The target is a BolA family transcriptional regulator from Gammaproteobacteria: MALMSTERIAMIRERLNRAFAPDALEIIDESAKHAGHASAGGAGHFVVEIVSAAFADKNSIQRHRMIFAALDDIMHSEIHALSIKASTPGETGT

The starting design is a 64-residue minibinder: MTKEEALKIIIEEFEKLDPDNQGEIADFINAAQMFYIANGLGYDAMKEFLDELAEAYEEMKAAQ

Co-folded model of the target and the binder:
């Protein structure tokens, strides 16, 4: 089942909000860079930039695993690739 | 290539990284995901490589 880009972004946002209550969350659909057809038609490539205190004392590997786990139920169907930038508020300094 | 061959490559390259450079590690994980996808390896295999990276990371830290 394929969904529109905005619906896939909403699914990602809902899960990351629920799991991490982030201070900042940006989700960018980069599927168009990789497809010669409408971005709504295929599995997507998403870039996630997320800032959450939940990542405190977690190394980069743990943060990646936490985010994969939060998205586990949609990773096989809606997400082809997921580029992650995960930080804490202290790390962003903004 | 097989999952076992891909994992061996990823671990060998991971062990060359500075374990104190979290940005380098984050970039590496994103690149390793692309490498897995290019070789037809999906999300279940990626979960396994993350588990293996976590073990390798702990060994590198313990060796410091």
């Amino acid at each position: 089942m394929a969904l529109m880009s905005t619906e896939r972004i909403a699914m990602i946002r809902e899960r990351l909000n629920r799991a991490f209550a982030p201070d900042a969350l940006e989700i960018i659909d980069e599927s168009a860079k990789h497809a010669g057809h409408a971005s709504a038609g295929g599995a997507g490539h998403f870039v996630v930039e997320i800032v959450s205190a939940a990542f405190a004392d977690k190394n980069s590997i743990q943060r990646h695993r936490m985010i994969f786990a939060a998205l586990d139920d949609i990773m096989h169907s809606e997400i082809h690739a997921l580029s992650i930038k995960a930080s804490t508020p202290g790390e962003t300094g903004t | 290539m097989t999952k076992e061959e891909a994992l061996k490559i990823i671990i060998e390259e991971f062990e060359k990284l500075d374990p104190d450079n979290q940005g380098e590690i984050a970039d590496f994980i994103n690149a390793a995901q692309m490498f897995y996808i290019a070789n037809g390896l999906g999300y279940d295999a990626m979960k396994e490589f993350l588990d293996e990276l976590a073990e390798a990371y702990e060994e590198m830290k313990a060796a410091q």

The binder's second and third helices cover a site with two parts. A helical surface of the target presents Ser60, Ile61, His64, Arg65 and Phe68, and beside it a strand offers Ala81 through Ile84. All structures here are computed, and each outcome is a predicted shift in binding rather than a measurement.

Each step edits the template, the best design so far. Residues spelled out in full are the binder's, while three-letter names belong to the target unless marked otherwise.

What happens on changing isoleucine 25 to glutamine and leucine 53 to valine? The first rests against Ser60 from helix 2, the second against Ile61 from helix 3.

Prediction: The design scores below the template. Glutamine only grazes Ser60 and Ile61, while valine still reaches Ile61. Less hydrophobic bulk around this patch is a plausible cause.

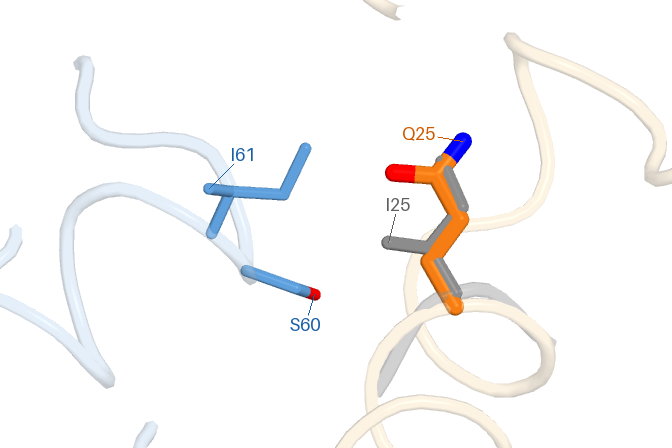
Isoleucine 25 to glutamine beside Ser60 and Ile61, with the old side chain gray, the new one orange and target residues blue. Here and below, any dashes link polar atoms that lie close in one sampled model; a bond that most other predictions lack is treated as absent in the text.

How about aspartate 44 to asparagine with leucine 50 to arginine? In helix 3, the aspartate hydrogen-bonds to His76, and the leucine nestles among His64, Arg65 and Phe68.

Prediction: The modelled interface deteriorates sharply. Asparagine loses the His76 bond, and arginine touches His64 and Phe68 but not Arg65. A positive charge probably sits poorly so near Arg65, though either edit could contribute.

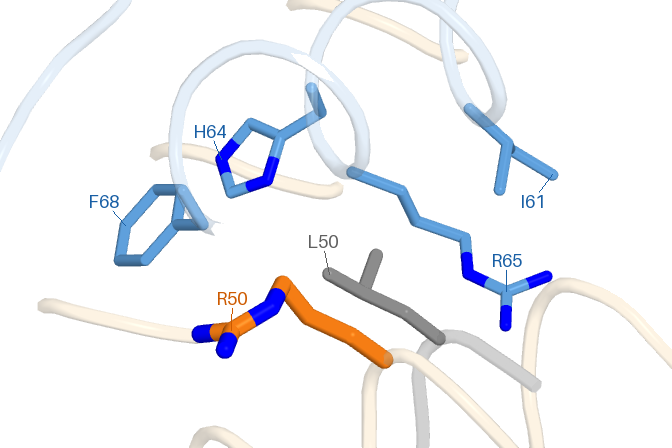
Leucine 50 to arginine, with target Ile61, His64, Arg65 and Phe68.

What comes of phenylalanine 14 to tyrosine and leucine 50 to phenylalanine? Position 14 reaches Ile61 from helix 1, while the leucine meets His64, Arg65 and Phe68.

Prediction: The pair is predicted to be very damaging. Both new rings keep the old partners, so the contacts do not explain the loss.

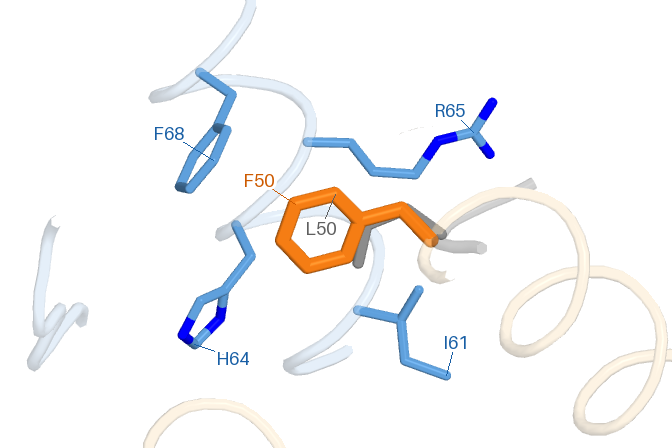
Leucine 50 to phenylalanine among target Ile61, His64, Arg65 and Phe68.

And isoleucine 29 to leucine with leucine 50 to alanine? The isoleucine, in helix 2, spans Ser60, Ile61 and His64, next to leucine 50's patch of His64, Arg65 and Phe68.

Prediction: Predicted affinity falls. Position 29 keeps its partners, but alanine reaches only Arg65, and binder Asn30 loses its bond to His64. The small side chain may leave the patch underfilled.

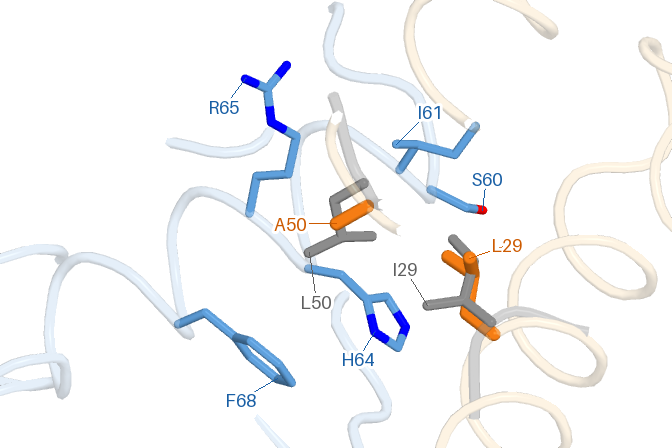
Isoleucine 29 to leucine and leucine 50 to alanine, with target Ser60, Ile61, His64, Arg65 and Phe68.

What if the edits are phenylalanine 14 to glutamate and leucine 53 to threonine? Both original residues lie against Ile61.

Prediction: This step scores far below the template. Threonine still touches Ile61, but glutamate makes no lasting contact, and binder Tyr57 loses Ile61 too. Polar replacements likely make poorer surroundings for this hydrophobic residue.

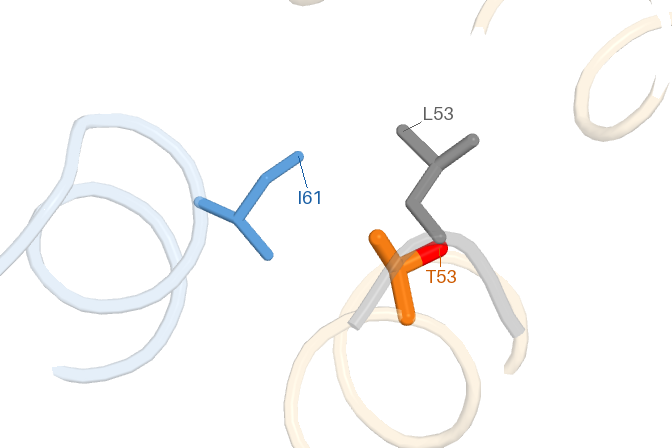
Leucine 53 to threonine beside target Ile61.

How do glutamine 22 to asparagine and leucine 50 to glutamate fare? The glutamine, in helix 2, touches Asn59 and forms a web of hydrogen bonds with Ser60. The leucine contacts His64, Arg65 and Phe68.

Prediction: They are predicted to destabilize the complex greatly. Position 22 keeps only its backbone bond to Ser60, probably because asparagine is too short. Glutamate bonds to His64, but binder Asn30 stops doing so, and partly burying a charge may be costly.

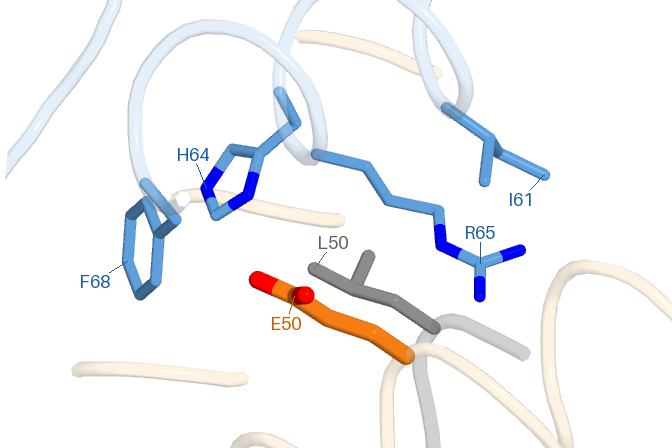
Leucine 50 to glutamate, with target Ile61, His64, Arg65 and Phe68.

What follows from leucine 7 to alanine and alanine 26 to glycine? The leucine, in helix 1, has no lasting target contact, and the alanine, in helix 2, just brushes Ser60.

Prediction: The modelled interface improves, and both edits enter the template. Position 7 stays off the target, glycine lightly meets Ser60 and His64, and binder Met46 gains Phe68. Removing a methyl group may let helix 2 settle more comfortably, but neither edit is tested alone.

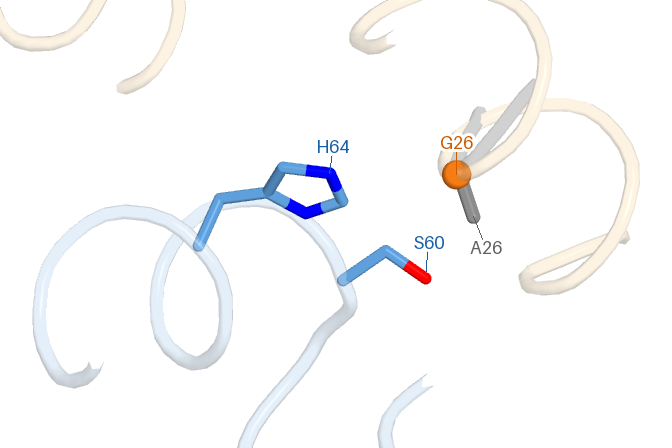
Alanine 26 to glycine near target Ser60 and His64.

What about leucine 50 to tyrosine and alanine 54 to valine? The leucine now contacts Arg65 and Phe68, while the alanine, a turn along helix 3, skims Ile61 and Arg65.

Prediction: Predicted affinity falls steeply. Tyrosine adds His64, valine's contacts stay faint, and binder Tyr43 no longer rests against Asp72. As with phenylalanine, a ring at position 50 may be the wrong shape.

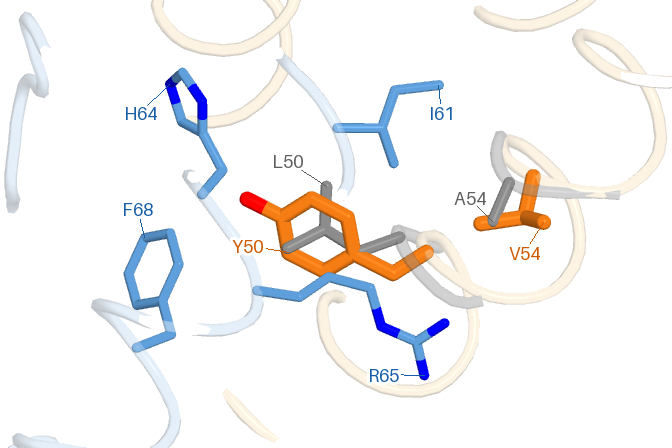
Leucine 50 to tyrosine and alanine 54 to valine, with target Ile61, His64, Arg65 and Phe68.

Where do alanine 54 to leucine and tyrosine 57 to glutamine lead? The alanine grazes Ile61 and Arg65, and the tyrosine, late in helix 3, lies over Asn59 and Ile61.

Prediction: The result scores below the template. Leucine reaches Ile61 and Gln62, while glutamine bonds to Asn59 and still touches Ile61. These gains perhaps fail to replace the ring's broad surface.

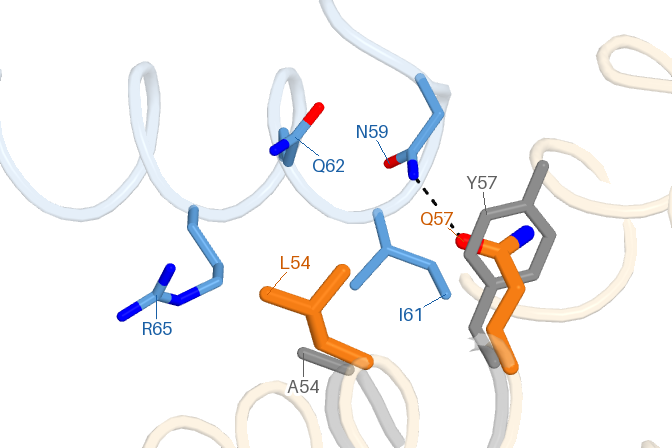
Alanine 54 to leucine and tyrosine 57 to glutamine, with target Asn59, Ile61, Gln62 and Arg65.

What is the effect of returning alanine 7 to leucine and changing asparagine 30 to aspartate? Position 7 is off the interface. The asparagine, in helix 2, touches Ser83 and hydrogen-bonds to His64 and the Ile84 backbone.

Prediction: The step is predicted to be damaging. Leucine stays off the target, and aspartate keeps only Ser83. Unlike an amide, a carboxylate cannot donate a hydrogen bond, which may matter here, though the reversal at position 7 could also contribute.

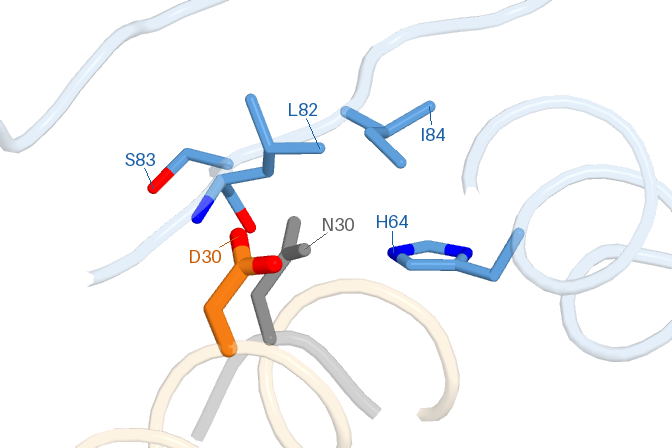
Asparagine 30 to aspartate, with target His64, Leu82, Ser83 and Ile84.

Does anything change with leucine 50 to isoleucine and glutamate 58 to glutamine? The leucine meets Arg65 and Phe68, and the glutamate, near the end of helix 3, brushes Asn59.

Prediction: The modelled interface deteriorates. Isoleucine keeps both partners, but glutamine has no lasting contact, binder Met46 loses Phe68 and binder Leu53 loses Ile61. Branching nearer the backbone at position 50 may disturb its neighbours.

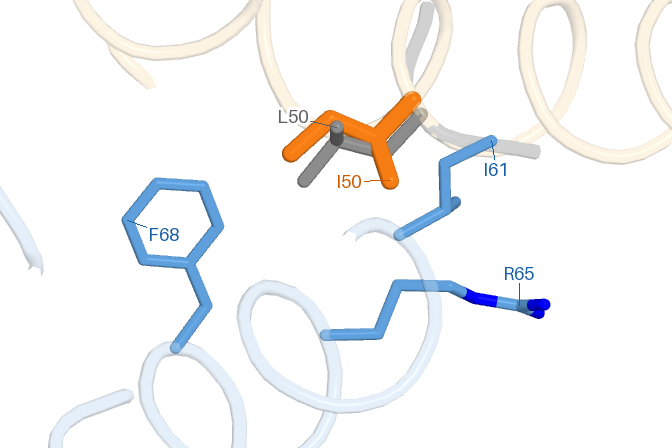
Leucine 50 to isoleucine beside target Ile61, Arg65 and Phe68.

How does the design respond to asparagine 30 to leucine and leucine 53 to glutamine? The asparagine bridges His64 and the Ile84 backbone beside Ser83, while the leucine touches Ile61.

Prediction: It scores far below the template. Position 30 retains Ser83 without either hydrogen bond, and glutamine hardly reaches Ile61. Binder Gln22 also loses bonds to Ser60. Each edit seems to put the opposite chemistry where the original suited its partners.

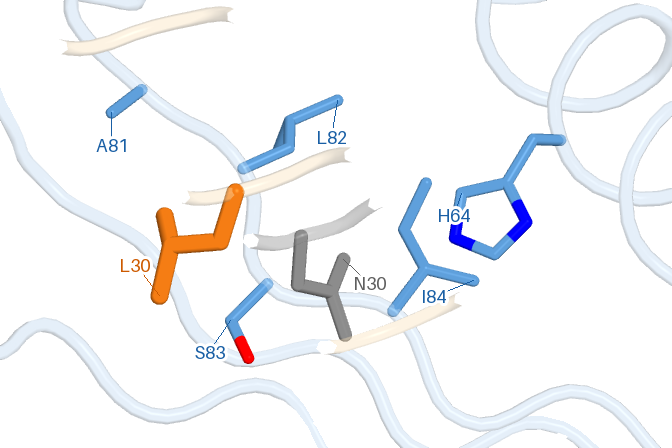
Asparagine 30 to leucine, with target His64 and Ala81 through Ile84.

What of isoleucine 29 to proline with leucine 50 to tyrosine? The isoleucine now sits against Ile61 and His64, the leucine against Arg65 and Phe68.

Prediction: These edits are predicted to destabilize the complex severely. The binder cannot be placed reliably, so new contacts are unknown. Proline probably disrupts helix 2, and this tyrosine has already appeared in a poor pair.

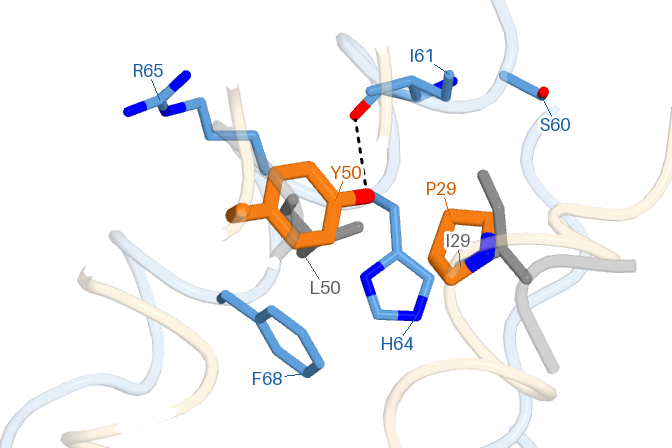
Isoleucine 29 to proline and leucine 50 to tyrosine, with target Ser60, Ile61, His64, Arg65 and Phe68.

What do phenylalanine 14 to tyrosine and methionine 34 to phenylalanine bring? In this template the phenylalanine only skims Ile61, and the methionine, in helix 2, leans on His45.

Prediction: Predicted affinity falls a long way. The new ring at 34 meets His34 and His45, but tyrosine has no lasting contact, and binder Gln22 loses Asn59 and some bonds to Ser60. Added bulk may shift helix 2.

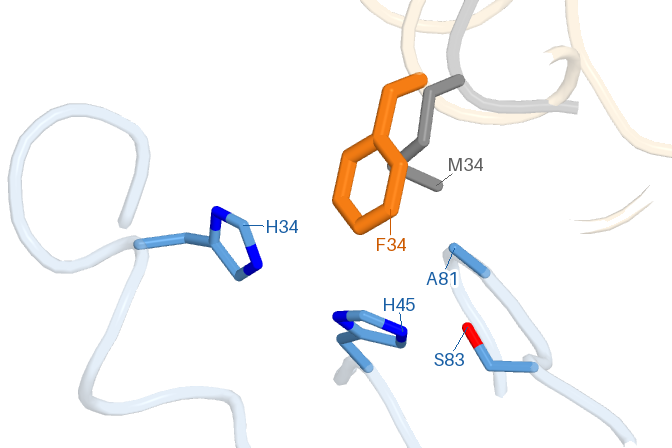
Methionine 34 to phenylalanine, with target His34, His45, Ala81 and Ser83.

How do methionine 46 to isoleucine and tyrosine 57 to aspartate compare with the template? From helix 3, the methionine touches Phe68, and the tyrosine covers Asn59 and Ile61.

Prediction: The pair scores below it. Isoleucine keeps Phe68, while aspartate bonds to Asn59 and contacts Ile61. As with glutamine at 57, a hydrogen bond may be a poor trade for the ring.

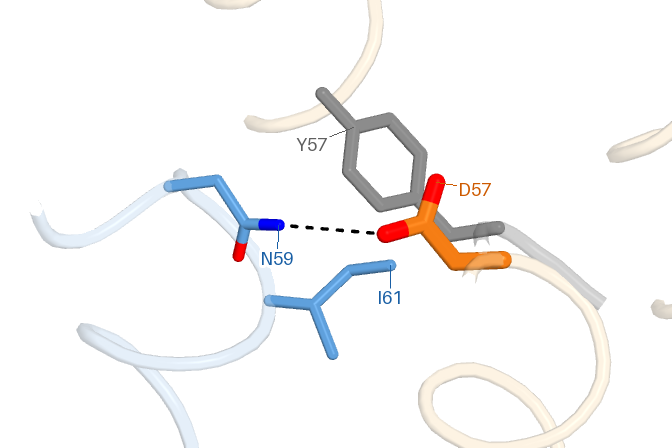
Tyrosine 57 to aspartate beside target Asn59 and Ile61.

What happens with isoleucine 25 to leucine and glutamine 33 to leucine? The isoleucine touches Ser60. The glutamine, also in helix 2, lies along Ala81 and Leu82 and hydrogen-bonds to the Leu82 backbone.

Prediction: The combination is predicted to be highly damaging. No dependable arrangement of the complex emerges. Leucine's side chain cannot bond to the strand, a possible cause that is not separable from the edit at 25.

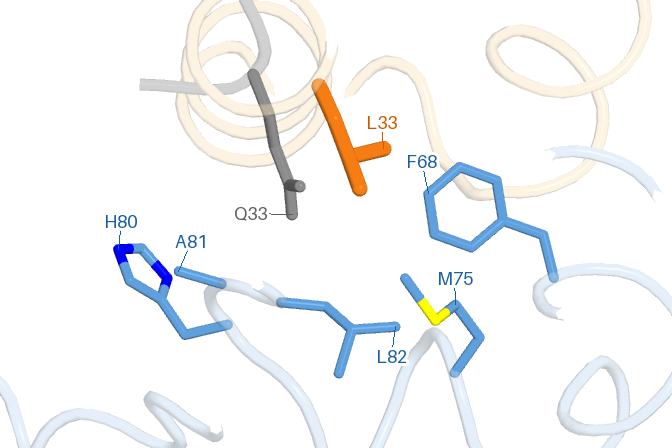
Glutamine 33 to leucine, with target Phe68, Met75, His80, Ala81 and Leu82.

And isoleucine 37 to tyrosine with alanine 54 to tryptophan? The isoleucine, late in helix 2, contacts His80 and Ala81, while the alanine brushes Ile61 and Arg65.

Prediction: The modelled interface deteriorates badly. Tyrosine keeps His80 and trades Ala81 for Ala38, and tryptophan meets Ile61 and Gln62. The large rings may be hard to accommodate, though the contacts give no clear explanation.

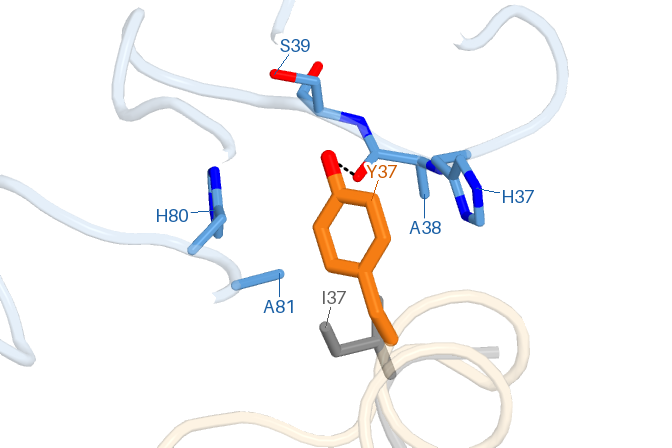
Isoleucine 37 to tyrosine, with target His37, Ala38, Ser39, His80 and Ala81.

What comes of phenylalanine 49 to leucine and alanine 56 to threonine? Both are in helix 3, without lasting target contacts.

Prediction: Predicted affinity rises, and the template takes both edits. Neither new residue engages the target, but binder Leu50 regains His64 while binder Leu53 loses Ile61. The benefit may come indirectly from how helix 3 sits, and cannot be assigned to either edit.

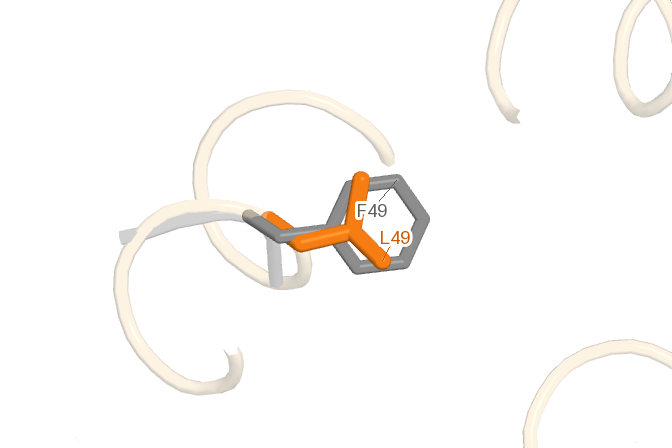
Phenylalanine 49 to leucine, with no target residue near enough to draw.

How about asparagine 30 to glutamate and methionine 34 to glutamate? The asparagine touches Ser83 and bonds to His64 and the Ile84 backbone, and the methionine rests on His45.

Prediction: This design scores far below the template. Glutamate 30 keeps those bonds and adds one to Ser83, but glutamate 34 only grazes His34 and His45. Binder Ile37 loses His80, and binder Tyr43 its bond to the Phe68 backbone. Drawing neighbouring negative charges out of water may cost more than the new bond returns.

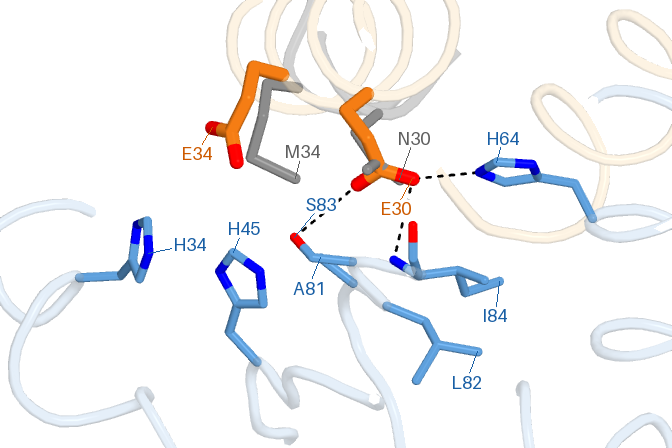
Asparagine 30 to glutamate and methionine 34 to glutamate, with target His34, His45, His64 and Ala81 through Ile84.

The best design overall carries leucine 7 to alanine, alanine 26 to glycine, phenylalanine 49 to leucine and alanine 56 to threonine. It scores far above the start, with a confidently predicted interface: MTKEEAAKIIIEEFEKLDPDNQGEIGDFINAAQMFYIANGLGYDAMKELLDELAETYEEMKAAQ

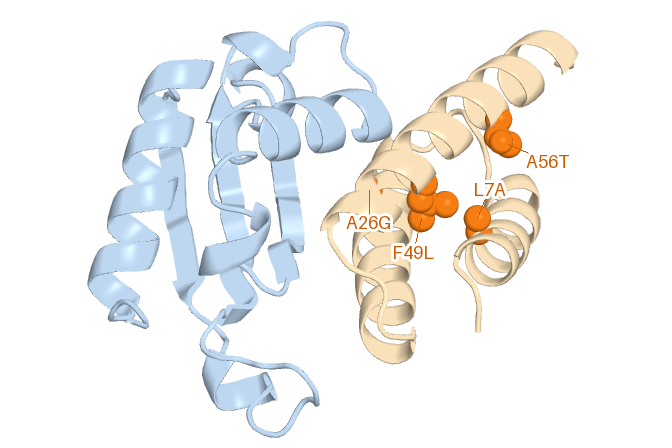
The final complex, with the target pale blue, the binder pale orange and side chains that differ from the start as orange spheres.

So what does this target want? The predictions favor a hydrophobic centre of moderate bulk: binder Leu50 against target His64, Arg65 and Phe68, with binder Phe14, Ile29 and Tyr57 around target Ile61. Every pair that replaces binder Leu50 scores lower, whether the newcomer is charged, aromatic, smaller or differently branched.

Along helix 2, they favor neutral amides, with binder Gln22 bonding to target Ser60, binder Asn30 to target His64 and the Ile84 backbone, and binder Gln33 to the target's Leu82 backbone. Binder Ile25, Met34 and Ile37 add nonpolar contact alongside. On helix 3, the best model keeps binder Tyr43 against target Phe68 and Met75, and pairs binder Asp44, Lys47 and Asp51 with target His76, Asp72 and Arg65 respectively, although binder positions 43, 47 and 51 are never edited.

Because all edits come in pairs, lessons about single positions remain inferences. Still, the predictions disfavor new charges in the centre, larger rings at the interface, proline in helix 2 and loss of the amides. They favor keeping the main contacts and making modest edits beside or behind them.